A phenylalanine near the target's C-terminus, next to a tryptophan, lay against two helices of the starting 94-residue minibinder. The target was a 4-vinyl reductase 4VR domain-containing protein from Methanosarcinales, or possibly one domain of it. All structures and binding effects here were computed, not measured, and may be mistaken.

Target sequence: MNSIKTIDEALFIKFDDDNADITISGVPVIVMSKETFGSLHKGVIDALGKGARPMFYTSGYNGGKKSAPVVIRQWECETTDEIISATIQQFTRYGWLLLKDIKLSDDQREITCTVIKSVEAMTHTGKSDTPICYFLEGFMCGYMEVVFNKKDMVCEEVSCQAMGDDVCRFVIKPKFWEE

Starting binder: SAAVAAFLAMTYEEQVARLEKILQEIKSAIEYFKSREPDDPEFNRDHAVHTIQFLGQEFLDLNAKLDDPELAAELQAEFDPLLAEFKEAFLDNN

Structure prediction before any mutation:
Amino acid sequence: MNSIKTIDEALFIKFDDDNADITISGVPVIVMSKETFGSLHKGVIDALGKGARPMFYTSGYNGGKKSAPVVIRQWECETTDEIISATIQQFTRYGWLLLKDIKLSDDQREITCTVIKSVEAMTHTGKSDTPICYFLEGFMCGYMEVVFNKKDMVCEEVSCQAMGDDVCRFVIKPKFWEE
Amino acid sequence: SAAVAAFLAMTYEEQVARLEKILQEIKSAIEYFKSREPDDPEFNRDHAVHTIQFLGQEFLDLNAKLDDPELAAELQAEFDPLLAEFKEAFLDNN
Repeated sequence: MNSIKTIDEALFIKFDDDNADITISGVPVIVMSKETFGSLHKGVIDALGKGARPMFYTSGYNGGKKSAPVVIRQWECETTDEIISATIQQFTRYGWLLLKDIKLSDDQREITCTVIKSVEAMTHTGKSDTPICYFLEGFMCGYMEVVFNKKDMVCEEVSCQAMGDDVCRFVIKPKFWEE
Repeated sequence: SAAVAAFLAMTYEEQVARLEKILQEIKSAIEYFKSREPDDPEFNRDHAVHTIQFLGQEFLDLNAKLDDPELAAELQAEFDPLLAEFKEAFLDNN
């Protein structure tokens, strides 16, 4: 099926130099180098240790929850397949990651996302002993709750390129107390 | 997972200390959650819930790996009332 919109039609950038504003399809953004993001990310992890995870996760979750309806509207998606196609193209264009696969389990309780080139993993200096894509964990959770009409989910990164794994893999499943 | 691998590399005494510390952190996190008013604009409720989620999941994952079934059952018996307490407070605040 042909997409209703190309990526360039769905994502248009405007610059307003008079107000120091940049928007992508009406959404205000800033431009930050990946190196600067990596420094901020590492700085928070170094300062908070394991406490960094819920900090990044909560922000990611809220971002993902808000972003999914915007993607659906901007790309004029009508089906889940169209939403997945739009998601792959948009995340690639924004430079956050390459989304390789999204899989809903047969019992529809689990969503698995396979990713390479996560900005969190690729800007991490040195080799990590644990997965560290905490913002994307939250983002995937909130985003995929909307895409698949799920609630009360939690996401865990179960493999991570910062650890030397081939991919970052995110598993989204019900919170342990919803069982 | 990396947390499970690290846990399995610990001595038995270190494993027990880790599980007991996580239980204390869970207790503290739930007490904090219960102390806050649900509509307080200074209270980041989602962050508190996510903190409890991650601590609880870590406890369950690690306690399942303890090679002492009797102690694992005792630690589970400490965790279950904490979870029930949180679930009651979580539902009452929705």

The binder's third and fourth helices gathered around that aromatic pair, target Phe176 and Trp177. The third also ran along a target helix bearing Lys50, Arg53, Pro54, Tyr57 and Thr58. All mutations below were in the binder.

## Mutant 1: Ala9Gly/Lys65Glu

Neither Ala9 in helix 1 nor Lys65 in helix 3 had lasting contact with the target. Predicted affinity was higher with the pair replaced, and both mutations were kept. The new residues made no stable contact either, so the interface did not explain the gain.

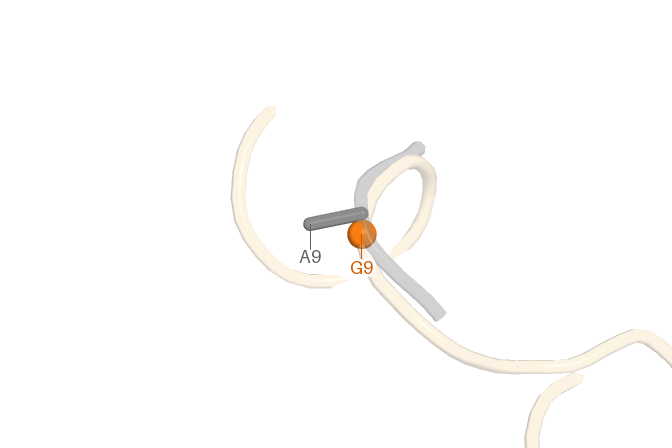
Ala9Gly, with no target residue near enough to draw; close-ups show old side chains in gray, new ones in orange and target residues in blue. These views use one predicted model apiece and draw its polar contacts as dashes; the text counts only contacts that most of the models share.

## Mutant 2: Glu58Arg/Phe79Tyr

Glu58 in helix 3 formed a salt bridge with target Lys50, and Phe79 in helix 4 rested on target Phe176. The mutant was predicted to be very harmful and was dropped. It could not be placed reliably on the target. Repulsion between arginine and lysine was a plausible cause, though the tyrosine may have contributed.

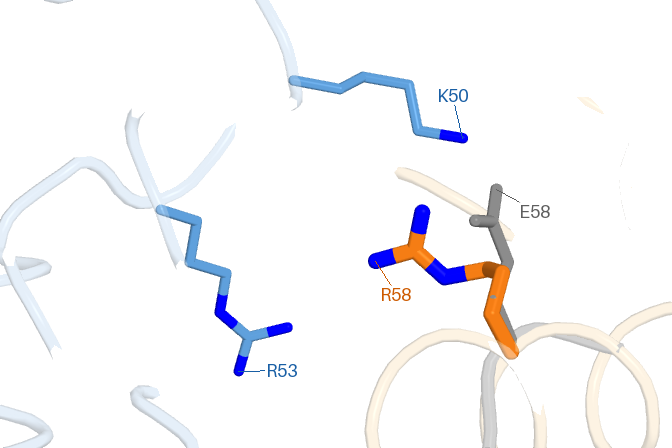
Glu58Arg, overlaid on the earlier design's pose, with target Lys50 and Arg53.

## Mutant 3: Ala2Tyr/Gly56Val

Ala2 in helix 1 touched target Thr130, while Gly56 in helix 3 grazed target Phe176. Predicted affinity fell below that of the best design so far. The tyrosine reached target Pro131 and Met163 and hydrogen-bonded to Asp165, and the valine met Phe176. However, binder Gln53 traded its hydrogen bond to the Phe176 backbone for one to target Lys175, and binder Asp61 approached the like-charged target Glu156, suggesting an unfavorable shift.

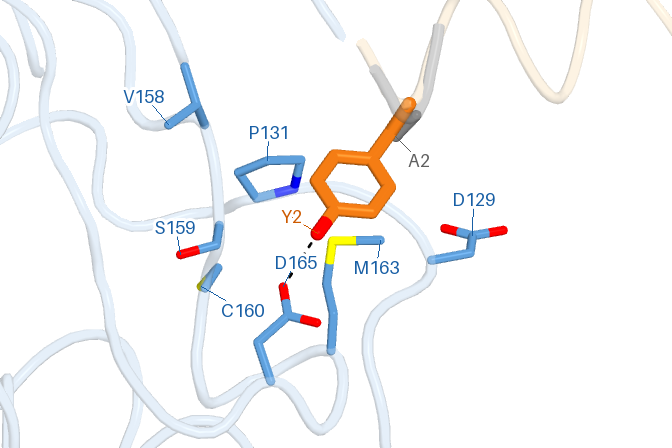
Ala2Tyr with target residues including Pro131, Met163 and Asp165.

## Mutant 4: Arg18Asn/Ile22Val

In helix 2, Arg18 held a positive charge near target Lys50, and Ile22 had no regular partner. These mutations were predicted to be helpful and were carried forward. Asn18 made no lasting contact, Val22 brushed Lys50, and binder Val49, Thr51 and Leu83 gained contact with target Lys175, Pro54 and Trp177, respectively. Relief of charge repulsion was a likely reason, although neither mutation was tried alone.

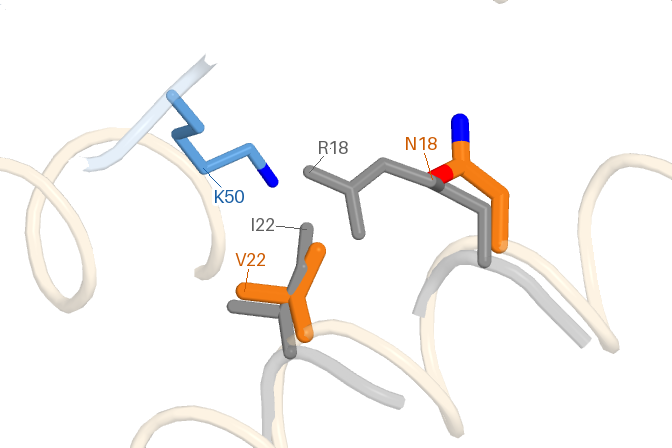
Arg18Asn/Ile22Val with target Lys50.

## Mutant 5: His50Met/Phe54Leu

In helix 3, His50 lay against target Tyr57, Thr58 and Tyr61, hydrogen-bonding to the threonine, and Phe54 covered target Arg53, Pro54 and Tyr57. Predicted affinity was much lower, and neither mutation was kept. Methionine reached target Val154 but lost Tyr61 and the hydrogen bond, while leucine lost Tyr57. Removing both rings probably spoiled the fit against the target helix.

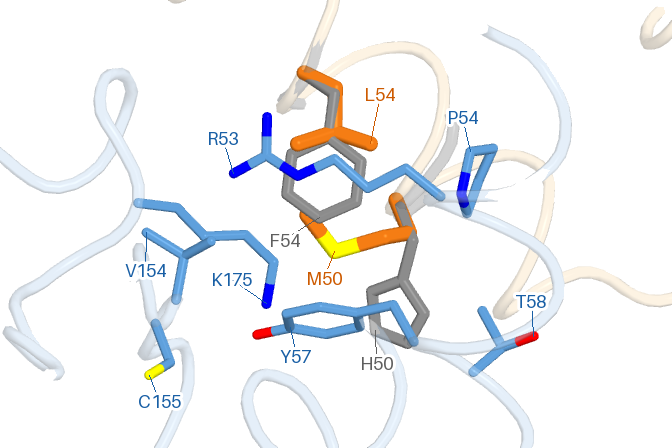
His50Met/Phe54Leu with target Arg53, Pro54, Tyr57, Thr58 and Val154.

## Mutant 6: Arg36Gln/Asn44His

The loop residue Arg36 had no persistent target contact, and Asn44 in helix 3 only skimmed target Thr58. With higher predicted affinity, this mutant became the best design so far. Neither new residue engaged the target, but binder Phe43 settled onto Thr58 while binder Leu83 left target Trp177. Any benefit was presumably indirect.

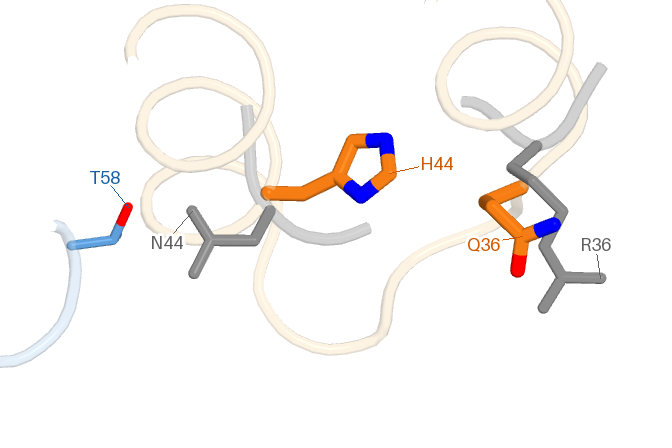
Arg36Gln/Asn44His with target Thr58.

## Mutant 7: His50Phe/Phe86Arg

His50 was hydrogen-bonded to target Thr58, and Phe86 in helix 4 leaned on target Trp177. Replacing them was predicted to be harmful. Phe50 retained target Tyr57 and Tyr61 and reached Lys175, but could not form the bond, and Arg86 merely grazed target Phe176. Binder Val49 also lost Trp177, and binder Gln53 its backbone hydrogen bond. Losses at either patch could have accounted for the result.

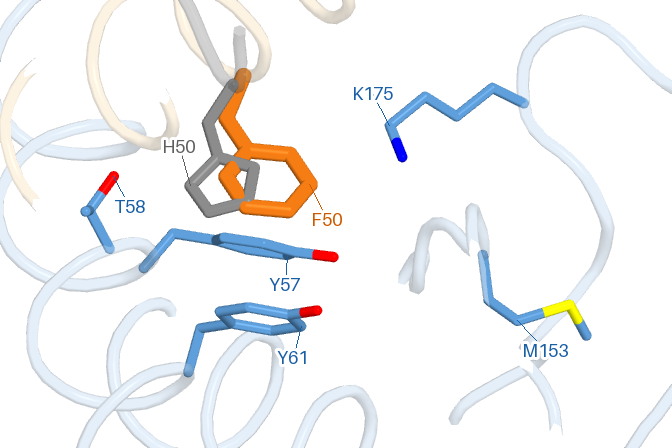
His50Phe with target Tyr57, Thr58, Tyr61 and Lys175.

## Mutant 8: Gln53Trp/Gly56Ala

Gln53 in helix 3 sat among target Val154, Lys175, Phe176 and Trp177 and hydrogen-bonded to the backbone of Phe176, a residue that Gly56 just reached. Predicted affinity was lower. Tryptophan kept the same neighbors without the bond, alanine pressed on Phe176, and binder Phe79 lost its hold there. Added bulk at either position may have crowded this patch.

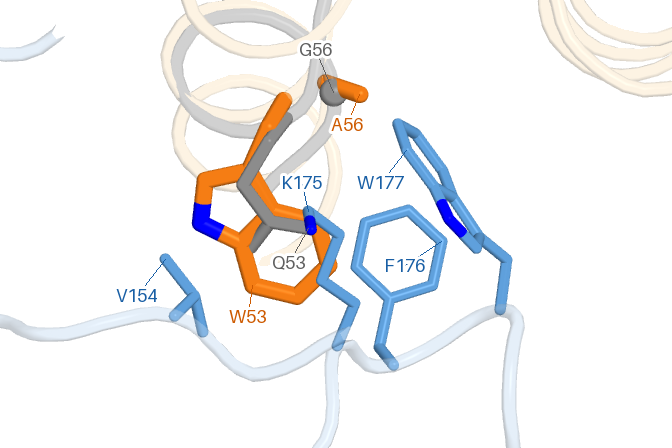
Gln53Trp/Gly56Ala with target Val154, Lys175, Phe176 and Trp177.

## Mutant 9: Gly56Met/Leu83Ile

Gly56 bordered target Phe176, and Leu83 in helix 4 rested against it. The pair of mutations was predicted to be harmful. Both new side chains met Phe176, while binder Gln53 exchanged its packing against target Val154 and Lys175 for a hydrogen bond to the lysine. Valine, alanine and methionine at position 56 had each accompanied a decline, suggesting little room for a side chain, though none was tested alone.

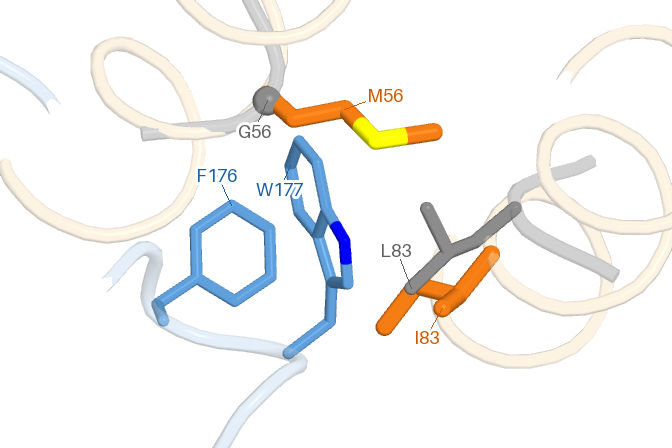
Gly56Met/Leu83Ile with target Phe176 and Trp177.

## Mutant 10: Gln53Tyr/Leu91Ile

Gln53 bonded to the backbone of target Phe176, and the loop residue Leu91 touched target Trp177. Predicted affinity was essentially unchanged, so the best design so far stood. Tyrosine preserved the glutamine's neighbors and its hydrogen bond, and isoleucine stayed on Trp177. Binder Phe79 and Leu83 lost Phe176, perhaps offset by Leu83 reaching Trp177 and binder Phe54 reaching target Val154.

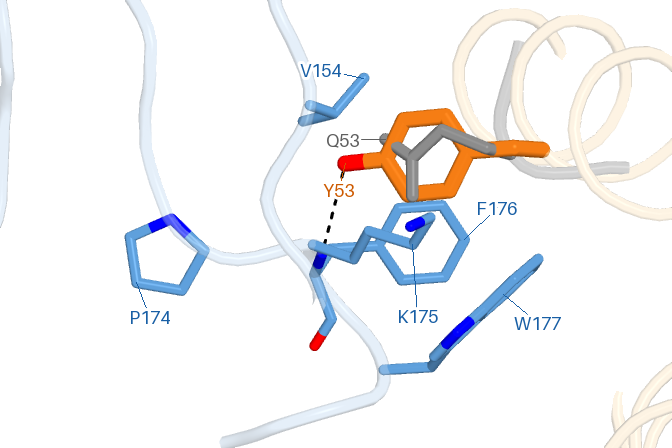
Gln53Tyr with target Val154, Lys175, Phe176 and Trp177.

## Mutant 11: His47Ser/Phe54Tyr

His47 in helix 3 covered target Pro54 and Met55, and Phe54 shared that proline. Predicted affinity dropped sharply. The small serine only brushed target Thr58. The tyrosine kept target Arg53 and Tyr57, added Val154 and hydrogen-bonded to the Cys155 backbone, but left Pro54. The new bond apparently could not make up for both positions withdrawing from the proline.

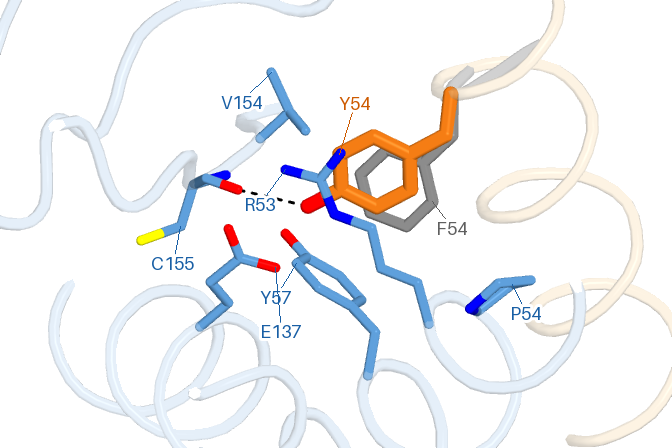
Phe54Tyr with target Arg53, Pro54, Tyr57, Val154 and Cys155.

## Mutant 12: His50Phe/Leu60Tyr

His50 spanned target Tyr57, Thr58 and Tyr61, and Leu60, farther along helix 3, touched target Phe176. This combination was predicted to be harmful. Phenylalanine again gave up Thr58 and its hydrogen bond while reaching target Lys175, and Tyr60 found no stable partner. The parallel with mutant 7 pointed to a role for the histidine, although each mutant also lost another hydrophobic contact.

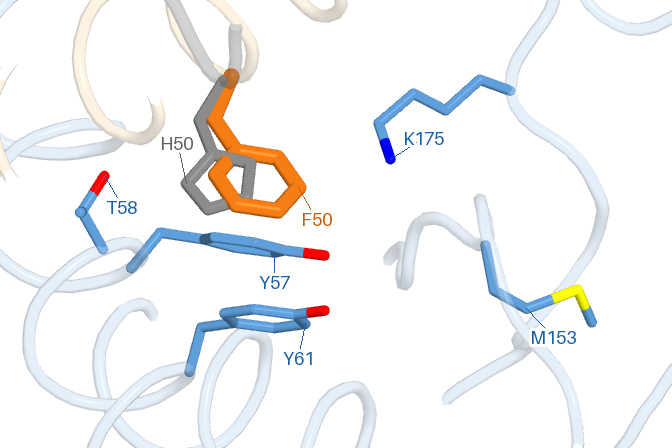
His50Phe beside target Tyr57, Thr58, Tyr61 and Lys175.

## Mutant 13: Val22Tyr/Phe54Leu

Val22 lightly touched target Lys50, and Phe54 lay across target Arg53, Pro54 and Tyr57. The mutant had lower predicted affinity. Leucine kept those partners and Tyr22 hydrogen-bonded to Lys50, but binder Glu25 and Glu58 lost their salt bridges to that lysine, with Glu58 turning to Arg53. Disturbed charge pairing, loss of the flat ring, or both may have been responsible.

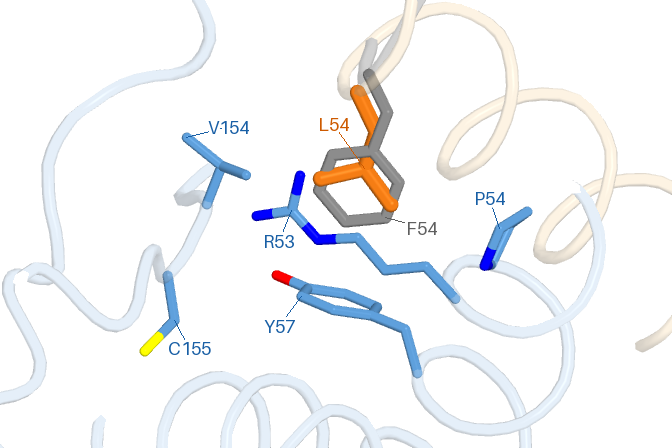
Phe54Leu with target Arg53, Pro54 and Tyr57.

## Mutant 14: Gln53Val/Leu83Met

Gln53 and Leu83 both contacted target Phe176, the glutamine also bonding to its backbone. The mutations were predicted to be harmless but were not adopted. Valine kept the glutamine's neighbors without the bond, methionine stayed on Phe176, and binder Phe54 exchanged target Pro54 for Val154. The hydrogen bond at position 53 therefore seemed dispensable.

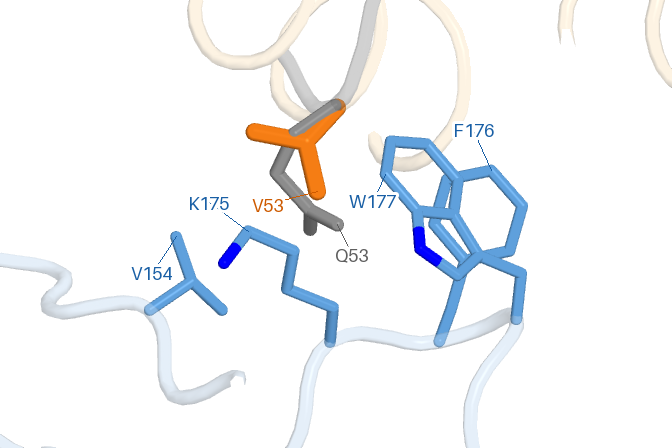
Gln53Val with target Val154, Lys175, Phe176 and Trp177.

## Mutant 15: Gln53Asp/Phe54Glu

Gln53 faced the target's aromatic pair, and Phe54 faced the target helix. With acids in their place, predicted affinity was far lower. Glu54 formed a salt bridge with target Arg53 but abandoned Pro54 and Tyr57, and Asp53 lost target Phe176. Binder His50 and Thr51 also lost packing against the helix. Carboxylates are costly to remove from water, and the salt bridge probably repaid neither that cost nor the lost packing.

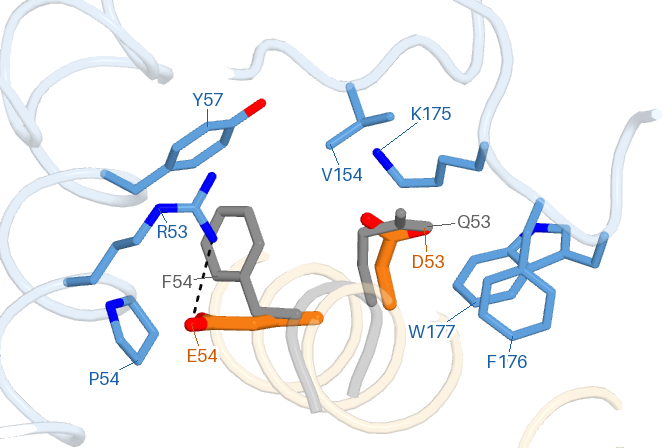
Gln53Asp/Phe54Glu with target Arg53, Pro54, Tyr57, Phe176 and Trp177.

## Mutant 16: Glu25Asp/Leu83Phe

Glu25 in helix 2 made a salt bridge with target Lys50, and Leu83 touched target Phe176. Predicted affinity stayed about level, and the mutant was set aside. The shorter aspartate scarcely reached Lys50, while Phe83 spanned target Phe176 and Trp177 as binder Lys87 left the tryptophan. Either this salt bridge mattered little or the larger ring compensated.

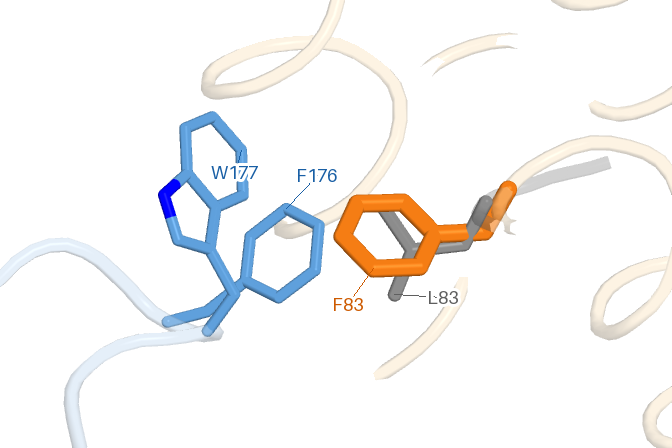
Leu83Phe with target Phe176 and Trp177.

## Mutant 17: Leu55Tyr/Phe79Leu

Leu55 in helix 3 grazed target Lys50, and Phe79 rested on target Phe176. Predicted to be harmless, these mutations left the best design so far in place. Tyr55 lay more fully against Lys50, whereas Leu79 had no lasting target contact. The ring at position 79 appeared expendable, unless gains elsewhere masked its loss.

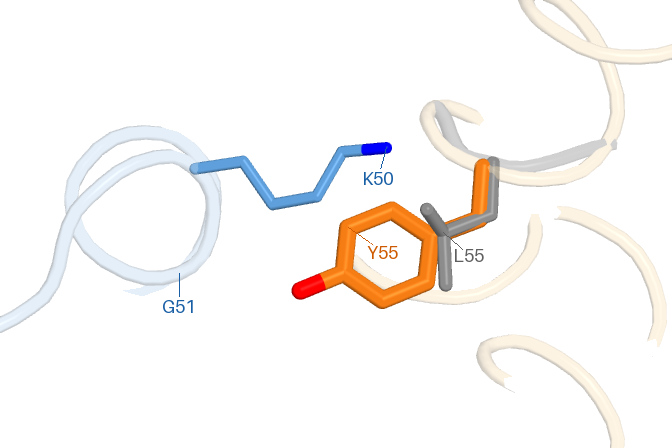
Leu55Tyr with target Lys50 and Gly51.

## Mutant 18: Phe43Leu/His50Asn

Phe43 and His50, both in helix 3, converged on target Thr58. Predicted affinity was lower after the substitutions. Asparagine kept the hydrogen bond and the contact with target Tyr57 but no longer lay against Thr58 or Tyr61, and leucine hardly reached Thr58. The bond alone seemed insufficient without the surrounding packing.

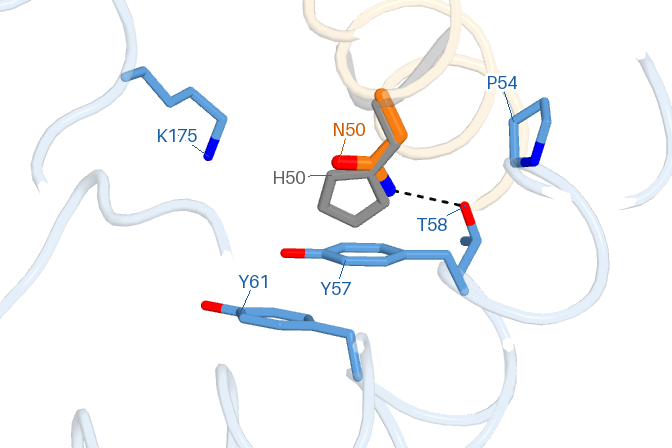
His50Asn with target Tyr57, Thr58 and Tyr61.

## The best design

The best design overall was mutant 6, carrying Ala9Gly/Arg18Asn/Ile22Val/Arg36Gln/Asn44His/Lys65Glu. Its predicted affinity was much higher than that of the starting binder, and its interface was modelled with confidence. All the retained mutations lay outside the core of the interface.

Final binder: SAAVAAFLGMTYEEQVANLEKVLQEIKSAIEYFKSQEPDDPEFHRDHAVHTIQFLGQEFLDLNAELDDPELAAELQAEFDPLLAEFKEAFLDNN

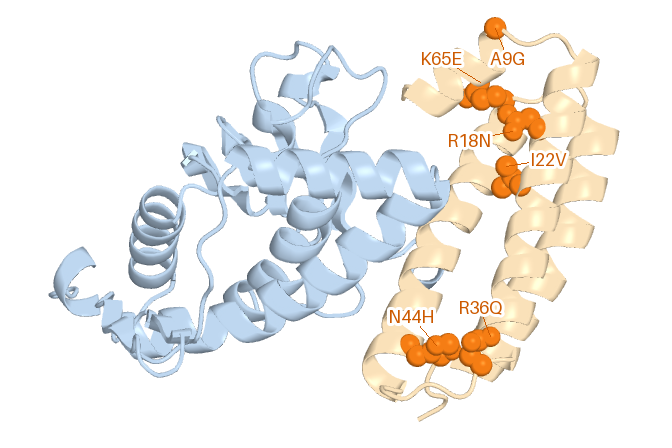
The final complex, with the target in pale blue, the binder in pale orange and side chains that differ from the start as orange spheres.

## What the target wanted

Because mutations came in pairs, preferences at single positions remained inferences. Against the target helix, the predictions favored rings on the binder: His47 and Phe54 over target Pro54, and His50, which combined packing against target Tyr57 and Tyr61 with a hydrogen bond to Thr58. Near target Lys50, they favored keeping binder Glu58 and avoiding arginine at binder positions 18 and 58.

Around target Phe176 and Trp177, they favored a largely hydrophobic binder surface, including Val49, Leu60 and Phe86, with Gly56 leaving room. Parts of this surface were flexible: position 53 accepted glutamine, tyrosine or valine, position 83 leucine, methionine or phenylalanine, and positions 79 and 91 other hydrophobic residues. The predictions argued against a side chain at binder position 56, acids at 53 and 54, and replacing the rings at 47, 50 and 54, even when the replacement offered a new hydrogen bond or salt bridge.